Engineer: The target is a BrnT family toxin from an unclassified Thioalkalivibrio: MELKMNDSTGERRSVLEIRDEDEGVWIRVIKRVHDYQIIVFDLNSQNEVGRVSRRRRKAAFDYARACVA

The starting binder is a nanobody, numbered sequentially along its chain: QVQLVESGGGLVQAGGSLTLSCVASGRNIRRYTIGWFRQAPGKEREFVAAIQWADGVTNYADSVKGRFTISRDDAKNTVYLQMNSLKPEETAVYYCAANFGSDTLRLPGSYDYWGQGTQVTVSS

Predicted complex (target, then binder):
Amino acid sequence: MELKMNDSTGERRSVLEIRDEDEGVWIRVIKRVHDYQIIVFDLNSQNEVGRVSRRRRKAAFDYARACVA
Amino acid sequence: QVQLVESGGGLVQAGGSLTLSCVASGRNIRRYTIGWFRQAPGKEREFVAAIQWADGVTNYADSVKGRFTISRDDAKNTVYLQMNSLKPEETAVYYCAANFGSDTLRLPGSYDYWGQGTQVTVSS
């Protein structure tokens, strides 16, 4: 789900993106009204392969970074 | 690409404790949710507990809350299920399962990789 953006355009945008070419994964963190959504996309199959939510920004960022560490 | 091996099952008296282990191998295991399920003869697989490996967030079936604890050891690539105050009706084969991170943790169909299972027998 795309959430309301909080930049000058007002469009929903990721607040963190991690692209790991070696693992073939693209991770986005999307700010939503009450939480953050982490979306994991497999670049090789071109499919979403993971989607979790966290209420706090730090928890969402930590999750995203841990997925590629 | 992910392999799971359970161990630690056995015979235990009602009210006793047992720790199950799930050794996971595979690339980027930190992107996975690891779940424990159990299946008694003639019954469907039942969700027990899950942990999202990346940040350690857990989820428990209501029937085991307060008695079971799921945890992980990153250095050993192992997920543990500590089971306390065991009941005879918890006799089952316990399975470790894995899938990429998801908030859909309780459904067996959400998991792509499964171990062979370990038998837990709780005698009255």
């Amino acid at each position: 789900m795309e959430l309301k953006m909080n930049d000058s355009t007002g469009e929903r945008r990721s607040v963190l993106e991690i692209r790991d070419e070696d693992e073939g994964v693209w991770i986005r963190v999307i700010k939503r009204v009450h939480d953050y959504q982490i979306i994991v996309f497999d670049l090789n199959s071109q499919n979403e392969v993971g989607r979790v939510s966290r209420r706090r920004r730090k928890a969402a960022f930590d999750y995203a970074r841990a997925c590629v560490a | 690409q992910v392999q799971l091996v359970e161990s630690g099952g056995g015979l235990v008296q009602a009210g006793g404790s047992l720790t199950l282990s799930c050794v996971a191998s595979g690339r980027n295991i930190r992107r996975y949710t690891i779940g424990w399920f159990r299946q008694a003869p003639g019954k469907e697989r039942e969700f027990v507990a899950a942990i999202q490996w990346a940040d350690g967030v857990t989820n428990y079936a209501d029937s085991v809350k307060g008695r079971f604890t799921i945890s992980r050891d990153d250095a050993k690539n192992t997920v543990y299920l500590q089971m306390n105050s065991l009941k005879p009706e918890e006799t089952a084969v316990y399975y470790c399962a894995a899938n990429f991170g998801s908030d859909t943790l309780r459904l067996p169909g959400s998991y792509d990789y499964w171990g062979q299972g370990t038998q837990v027998t709780v005698s009255s």

Analyst: All structures and binding effects here are predictions, not measurements, and may be mistaken.

Engineer: The first round tries G101R in the binder's CDR3. How does it fare?

Analyst: It ranks lower, so the starting design remains the current lead. Gly101 makes a backbone-to-backbone hydrogen bond with target Arg51, whereas the variant cannot be placed reliably. A long side chain may not fit where the backbones meet.

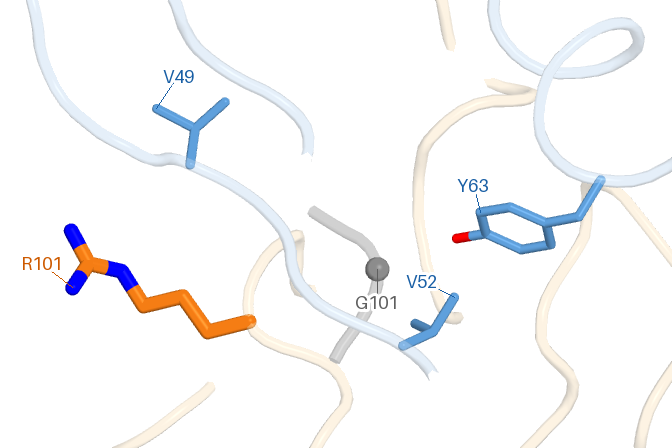
G101R is overlaid on the earlier pose, with the old residue gray, the new one orange, and target Val49, Val52 and Tyr63 blue. Throughout, dashed lines are the polar contacts of just the one model drawn; the text follows the consensus of the predictions, so the two can differ.

Engineer: What about F100N, next door?

Analyst: It ranks about the same, and Phe100 stays. Both side chains rest against target Val49, suggesting that the aromatic ring adds little.

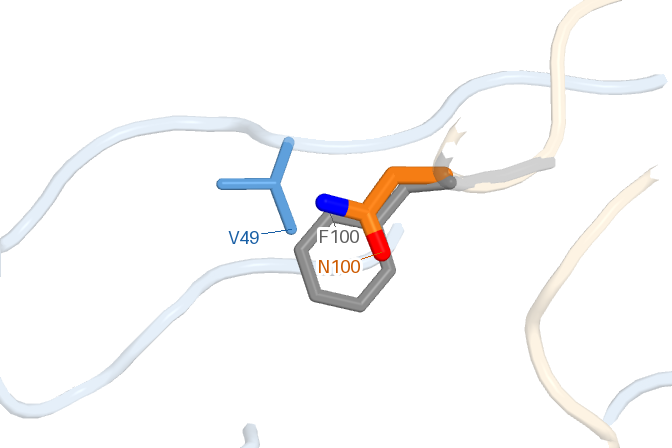
F100N is shown with target Val49.

Engineer: And D103P, further along CDR3?

Analyst: The calculation disfavors it. Asp103 lies against target Val52 and hydrogen-bonds to the backbone and side chain of target Ser53. Proline lacks that carboxylate, which may be why no dependable complex emerges. Asp103 stays.

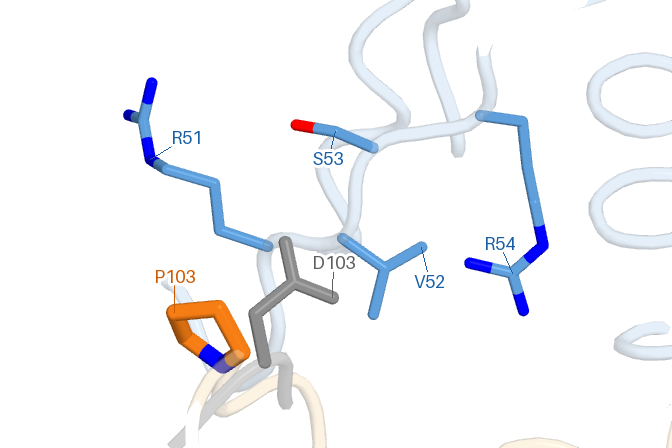
D103P appears beside target Arg51, Val52, Ser53 and Arg54.

Engineer: What does N99Q do in the same loop?

Analyst: It ranks higher and joins the current lead. Neither amide holds a lasting contact with the target, so the contacts leave this gain unexplained.

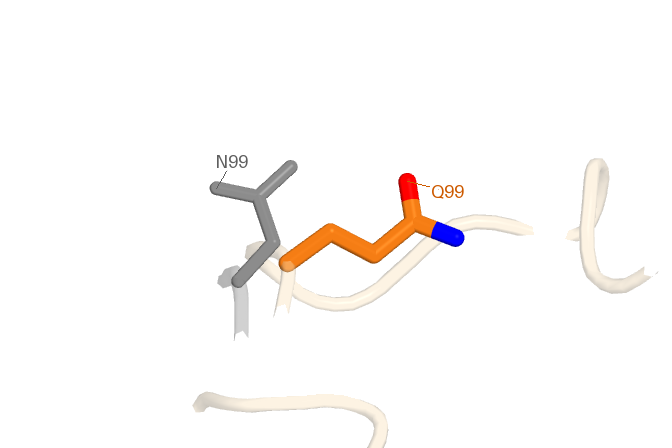
N99Q is shown with no target residue close enough to draw.

Engineer: How about V57D in CDR2 with S102I in CDR3?

Analyst: The pair is predicted to bind far worse and is dropped. Val57 leans on target Arg54 and Ser102 grazes target Arg51 and Val52, but the variant has no trustworthy placement. Lost nonpolar contact or added bulk could be responsible.

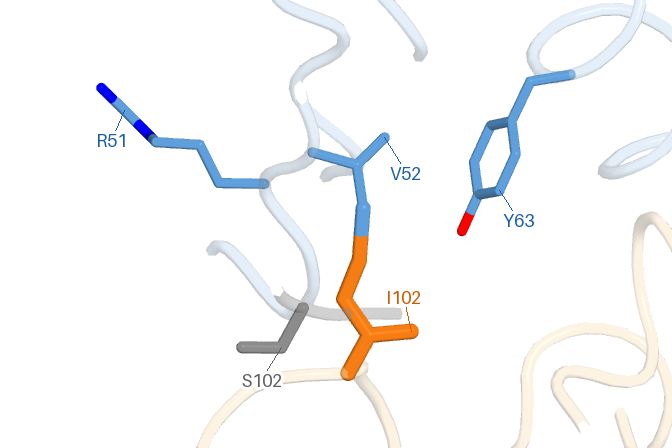
S102I is shown with target Arg51, Val52 and Tyr63.

Engineer: And R31N, D55Q and S102W, one in each CDR?

Analyst: They underperform badly in silico, so none is kept. Arg31 forms a salt bridge with target Glu23, contacts target Val25 and Cys67, and hydrogen-bonds to the latter's backbone. Asp55 pairs with target Arg54 and lies against target Tyr63. The variant's binding geometry is uncertain. Neutral amides cannot form those salt bridges, though the bulky tryptophan might also be at fault.

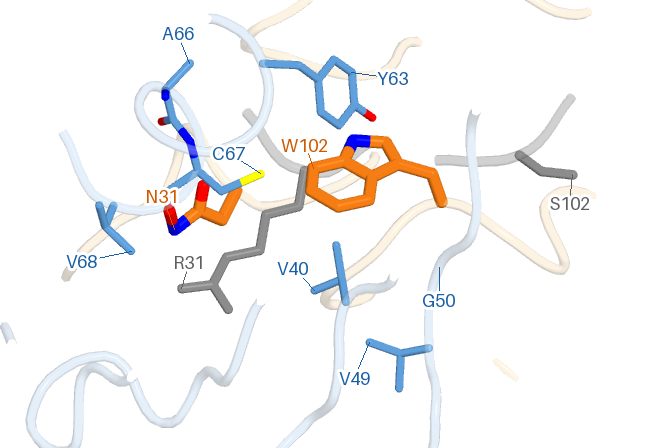
R31N and S102W appear among target Val40, Val49, Gly50, Tyr63, Ala66, Cys67 and Val68.

Engineer: What happens with F100P in CDR3?

Analyst: It ranks far higher and becomes the current lead. Where phenylalanine rests on target Val49, proline only brushes that residue and Gly50. Elsewhere, binder Asp103 settles against target Ser53, while binder Gln52 loses its hydrogen bond to target Arg54. Since asparagine makes no difference here, removing the aromatic ring seems insufficient; proline may instead hold the loop in a useful shape.

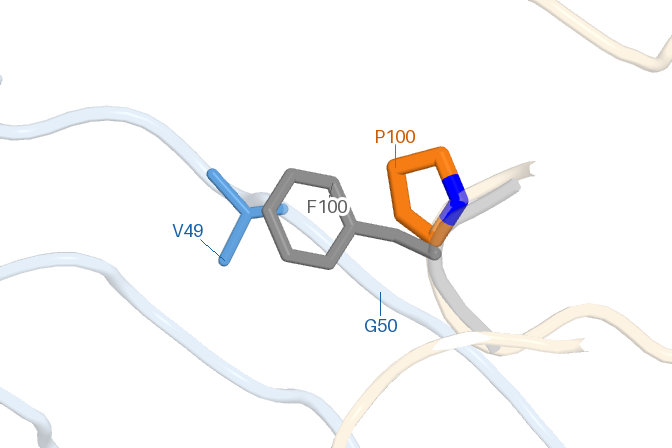
F100P is shown with target Val49 and Gly50.

Engineer: What of R30S and R31K in CDR1, with Q52R in CDR2?

Analyst: That set is computed to be strongly unfavorable and is discarded. Binder Arg30 skims target Ala66, Arg31 bridges to target Glu23, and Gln52 lightly touches target Val52, Arg54 and Tyr63. Afterward, no arrangement is reliable. Lysine may not reproduce arginine's bonding, or the new arginine may repel target Arg54, but the effects cannot be separated.

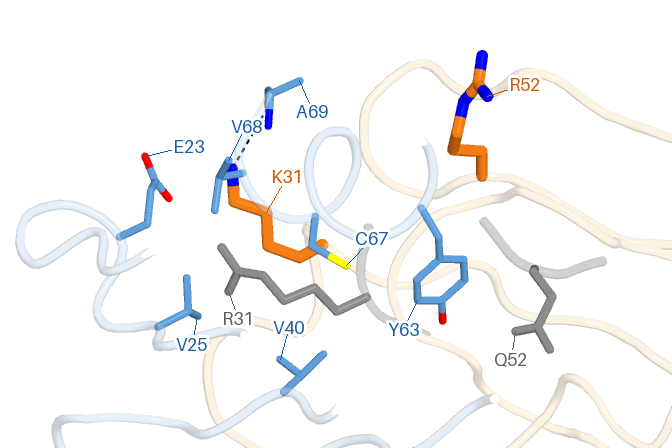
R31K and Q52R appear with target Glu23, Val25, Val40, Tyr63, Cys67, Val68 and Ala69.

Engineer: How do Q52Y in CDR2 and D112S in CDR3 fare?

Analyst: They outperform the current lead in silico, and both carry forward. Binder Tyr52 nestles against target Val52, Arg54 and Tyr63, which glutamine only grazes, although binder Arg31 loses its salt bridge. An aromatic ring plausibly suits those nonpolar and flat side chains. Position 112 has no persistent target contact either way, but its contribution cannot be excluded.

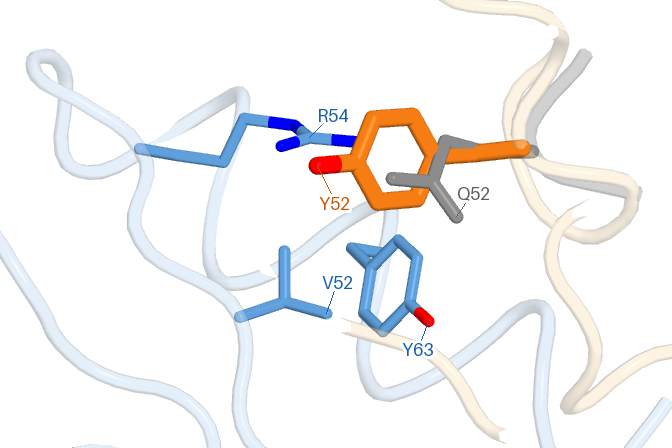
Q52Y is shown with target Val52, Arg54 and Tyr63.

Engineer: And R30V in CDR1 with A54I in CDR2?

Analyst: They rank far lower and are dropped. Arg30 now contacts target Ala69, whereas valine merely skims target Ala66. Binder Ala54 sits against Tyr63 and Ala66 on the target's helix, and isoleucine also reaches Cys67. Binder Arg31 regains its salt bridge, but Tyr52 loses its packing against target Tyr63. Isoleucine may crowd that ring aside, or losing Arg30 may be costly.

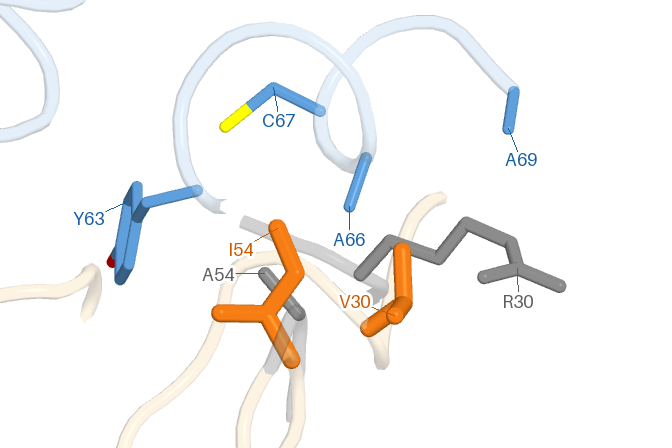
A54I and R30V appear beside target Tyr63, Ala66, Cys67 and Ala69.

Engineer: What does G101A do in CDR3?

Analyst: The ranking is essentially unchanged, so glycine stays. Alanine preserves the backbone hydrogen bond to target Arg51, though binder Pro100 loses contact with target Val49. There seems to be room for a methyl group, if not for arginine.

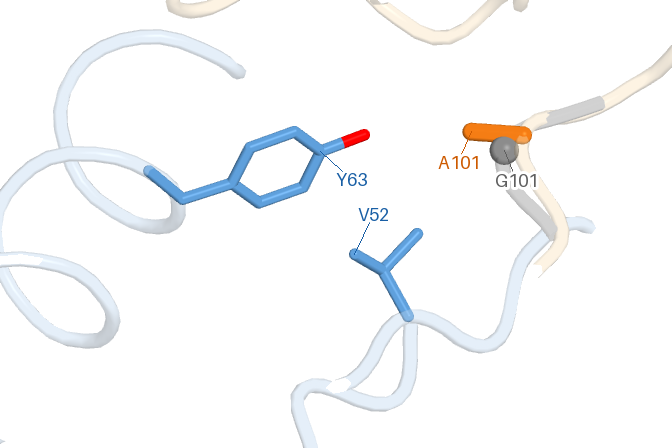
G101A is shown with target Val52 and Tyr63.

Engineer: And S110D, later in that loop?

Analyst: It is computed to be about neutral and is not adopted. Neither residue steadily engages the target.

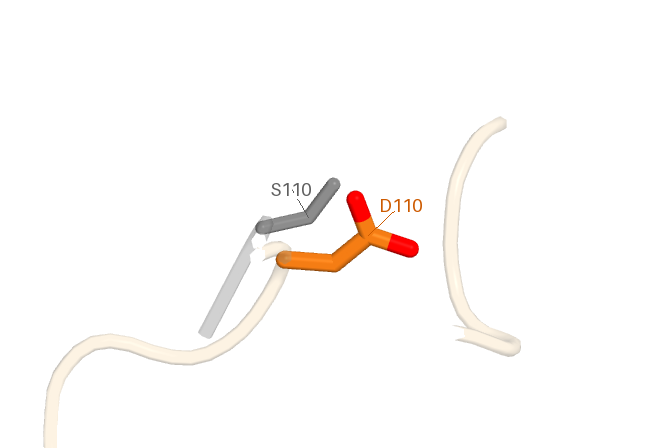
S110D appears with no target residue near enough to draw.

Engineer: What about N28T and T33V in CDR1, plus L107V in CDR3?

Analyst: The calculation favors them, and all join the current lead. None of these positions holds a target contact before or after. However, binder Arg30 gains contact with target Cys67 and Val68, and Arg31 recovers its bridge to target Glu23, while Pro100 comes off target Val49. The effect may be indirect, through loop shape, and no single replacement can take the credit.

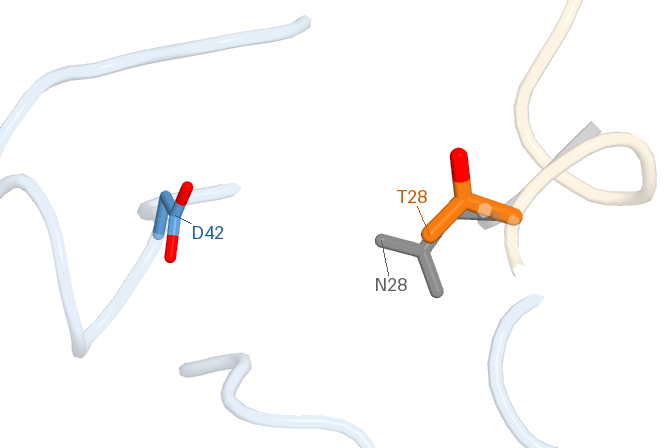
N28T is shown with target Asp42.

Engineer: How does R27D in CDR1 do with Y52R and D55N in CDR2?

Analyst: Predicted binding is far worse, so the current lead stands. Arg27 has no regular target partner, but Tyr52 and Asp55 both engage target Arg54 and Tyr63. The variant cannot be positioned with confidence. Adding a positive charge and removing a negative one near that arginine is a plausible cause.

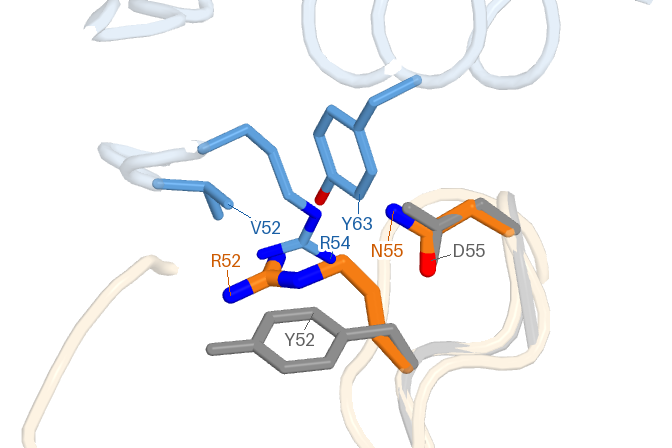
Y52R and D55N are overlaid on the earlier pose beside target Val52, Arg54 and Tyr63.

Engineer: What comes of D103A in CDR3?

Analyst: It ranks much lower and is rejected. Aspartate's hydrogen bonds to target Ser53 and its fit against that strand give way to a faint touch on target Arg51. With proline also disfavored, the carboxylate appears to matter.

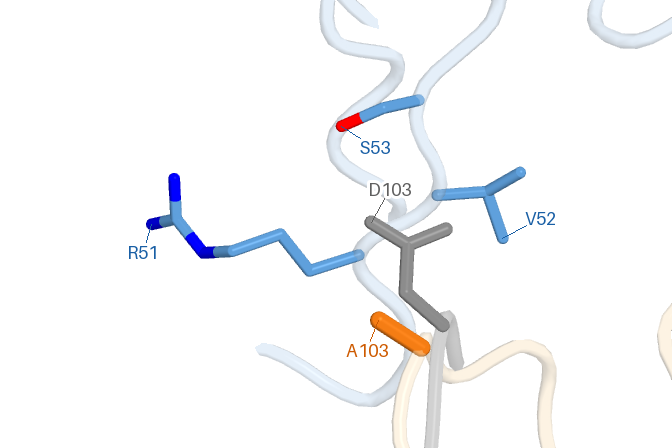
D103A is shown with target Arg51, Val52 and Ser53.

Engineer: And D55R in CDR2?

Analyst: It is strongly disfavored by the calculation, and Asp55 stays. Aspartate pairs with target Arg54 and rests on target Tyr63, while arginine leaves the complex poorly defined. The charge reversal probably turns attraction into repulsion.

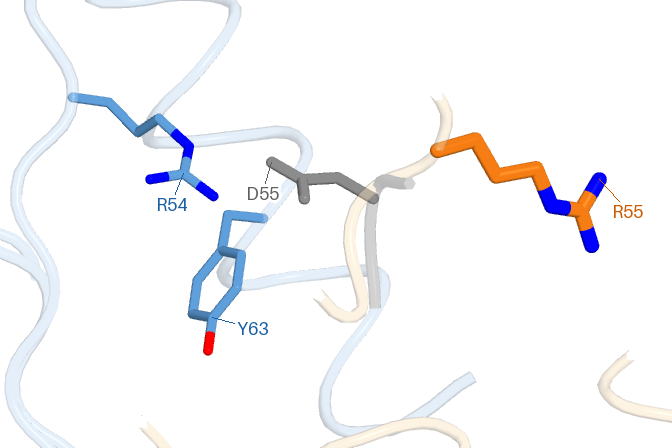
D55R is overlaid on the earlier pose with target Arg54 and Tyr63.

Engineer: Which design comes out best overall?

Analyst: The one carrying N28T, T33V, Q52Y, N99Q, F100P, L107V and D112S ranks far higher than the start, with a confidently predicted interface: QVQLVESGGGLVQAGGSLTLSCVASGRTIRRYVIGWFRQAPGKEREFVAAIYWADGVTNYADSVKGRFTISRDDAKNTVYLQMNSLKPEETAVYYCAAQPGSDTLRVPGSYSYWGQGTQVTVSS

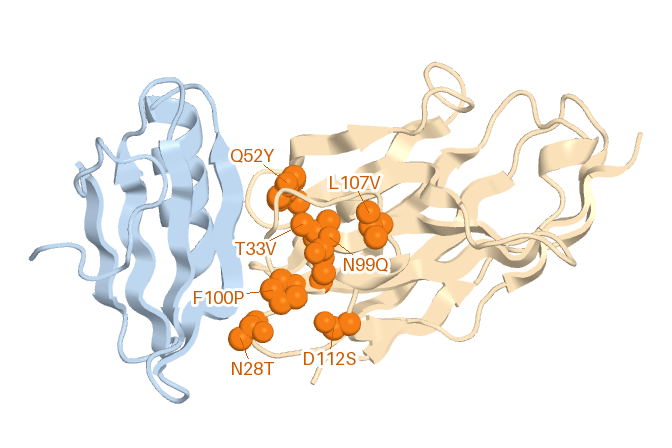
The final complex shows the target in pale blue, the binder in pale orange, and side chains that differ from the start as orange spheres.

Engineer: So what does this target want from a binder?

Analyst: The predictions favor arginines at binder positions 30 and 31, pairing with target Glu23 and lying against the helix around Cys67. Near target Arg54 and Tyr63, they favor aromatic Tyr52 and acidic Asp55, supported by small Ala54 and nonpolar Val57. Along the target's strand, they favor glycine or alanine at 101 for the backbone bond to Arg51, and Asp103 for hydrogen bonds to Ser53. Proline at 100 is strongly favored despite scant contact.

They argue against arginine at 55 or 101 and against losing the carboxylate at 103. Arginine at 52 and bulk at 54 or 102 also look risky, although that evidence comes only from combined replacements.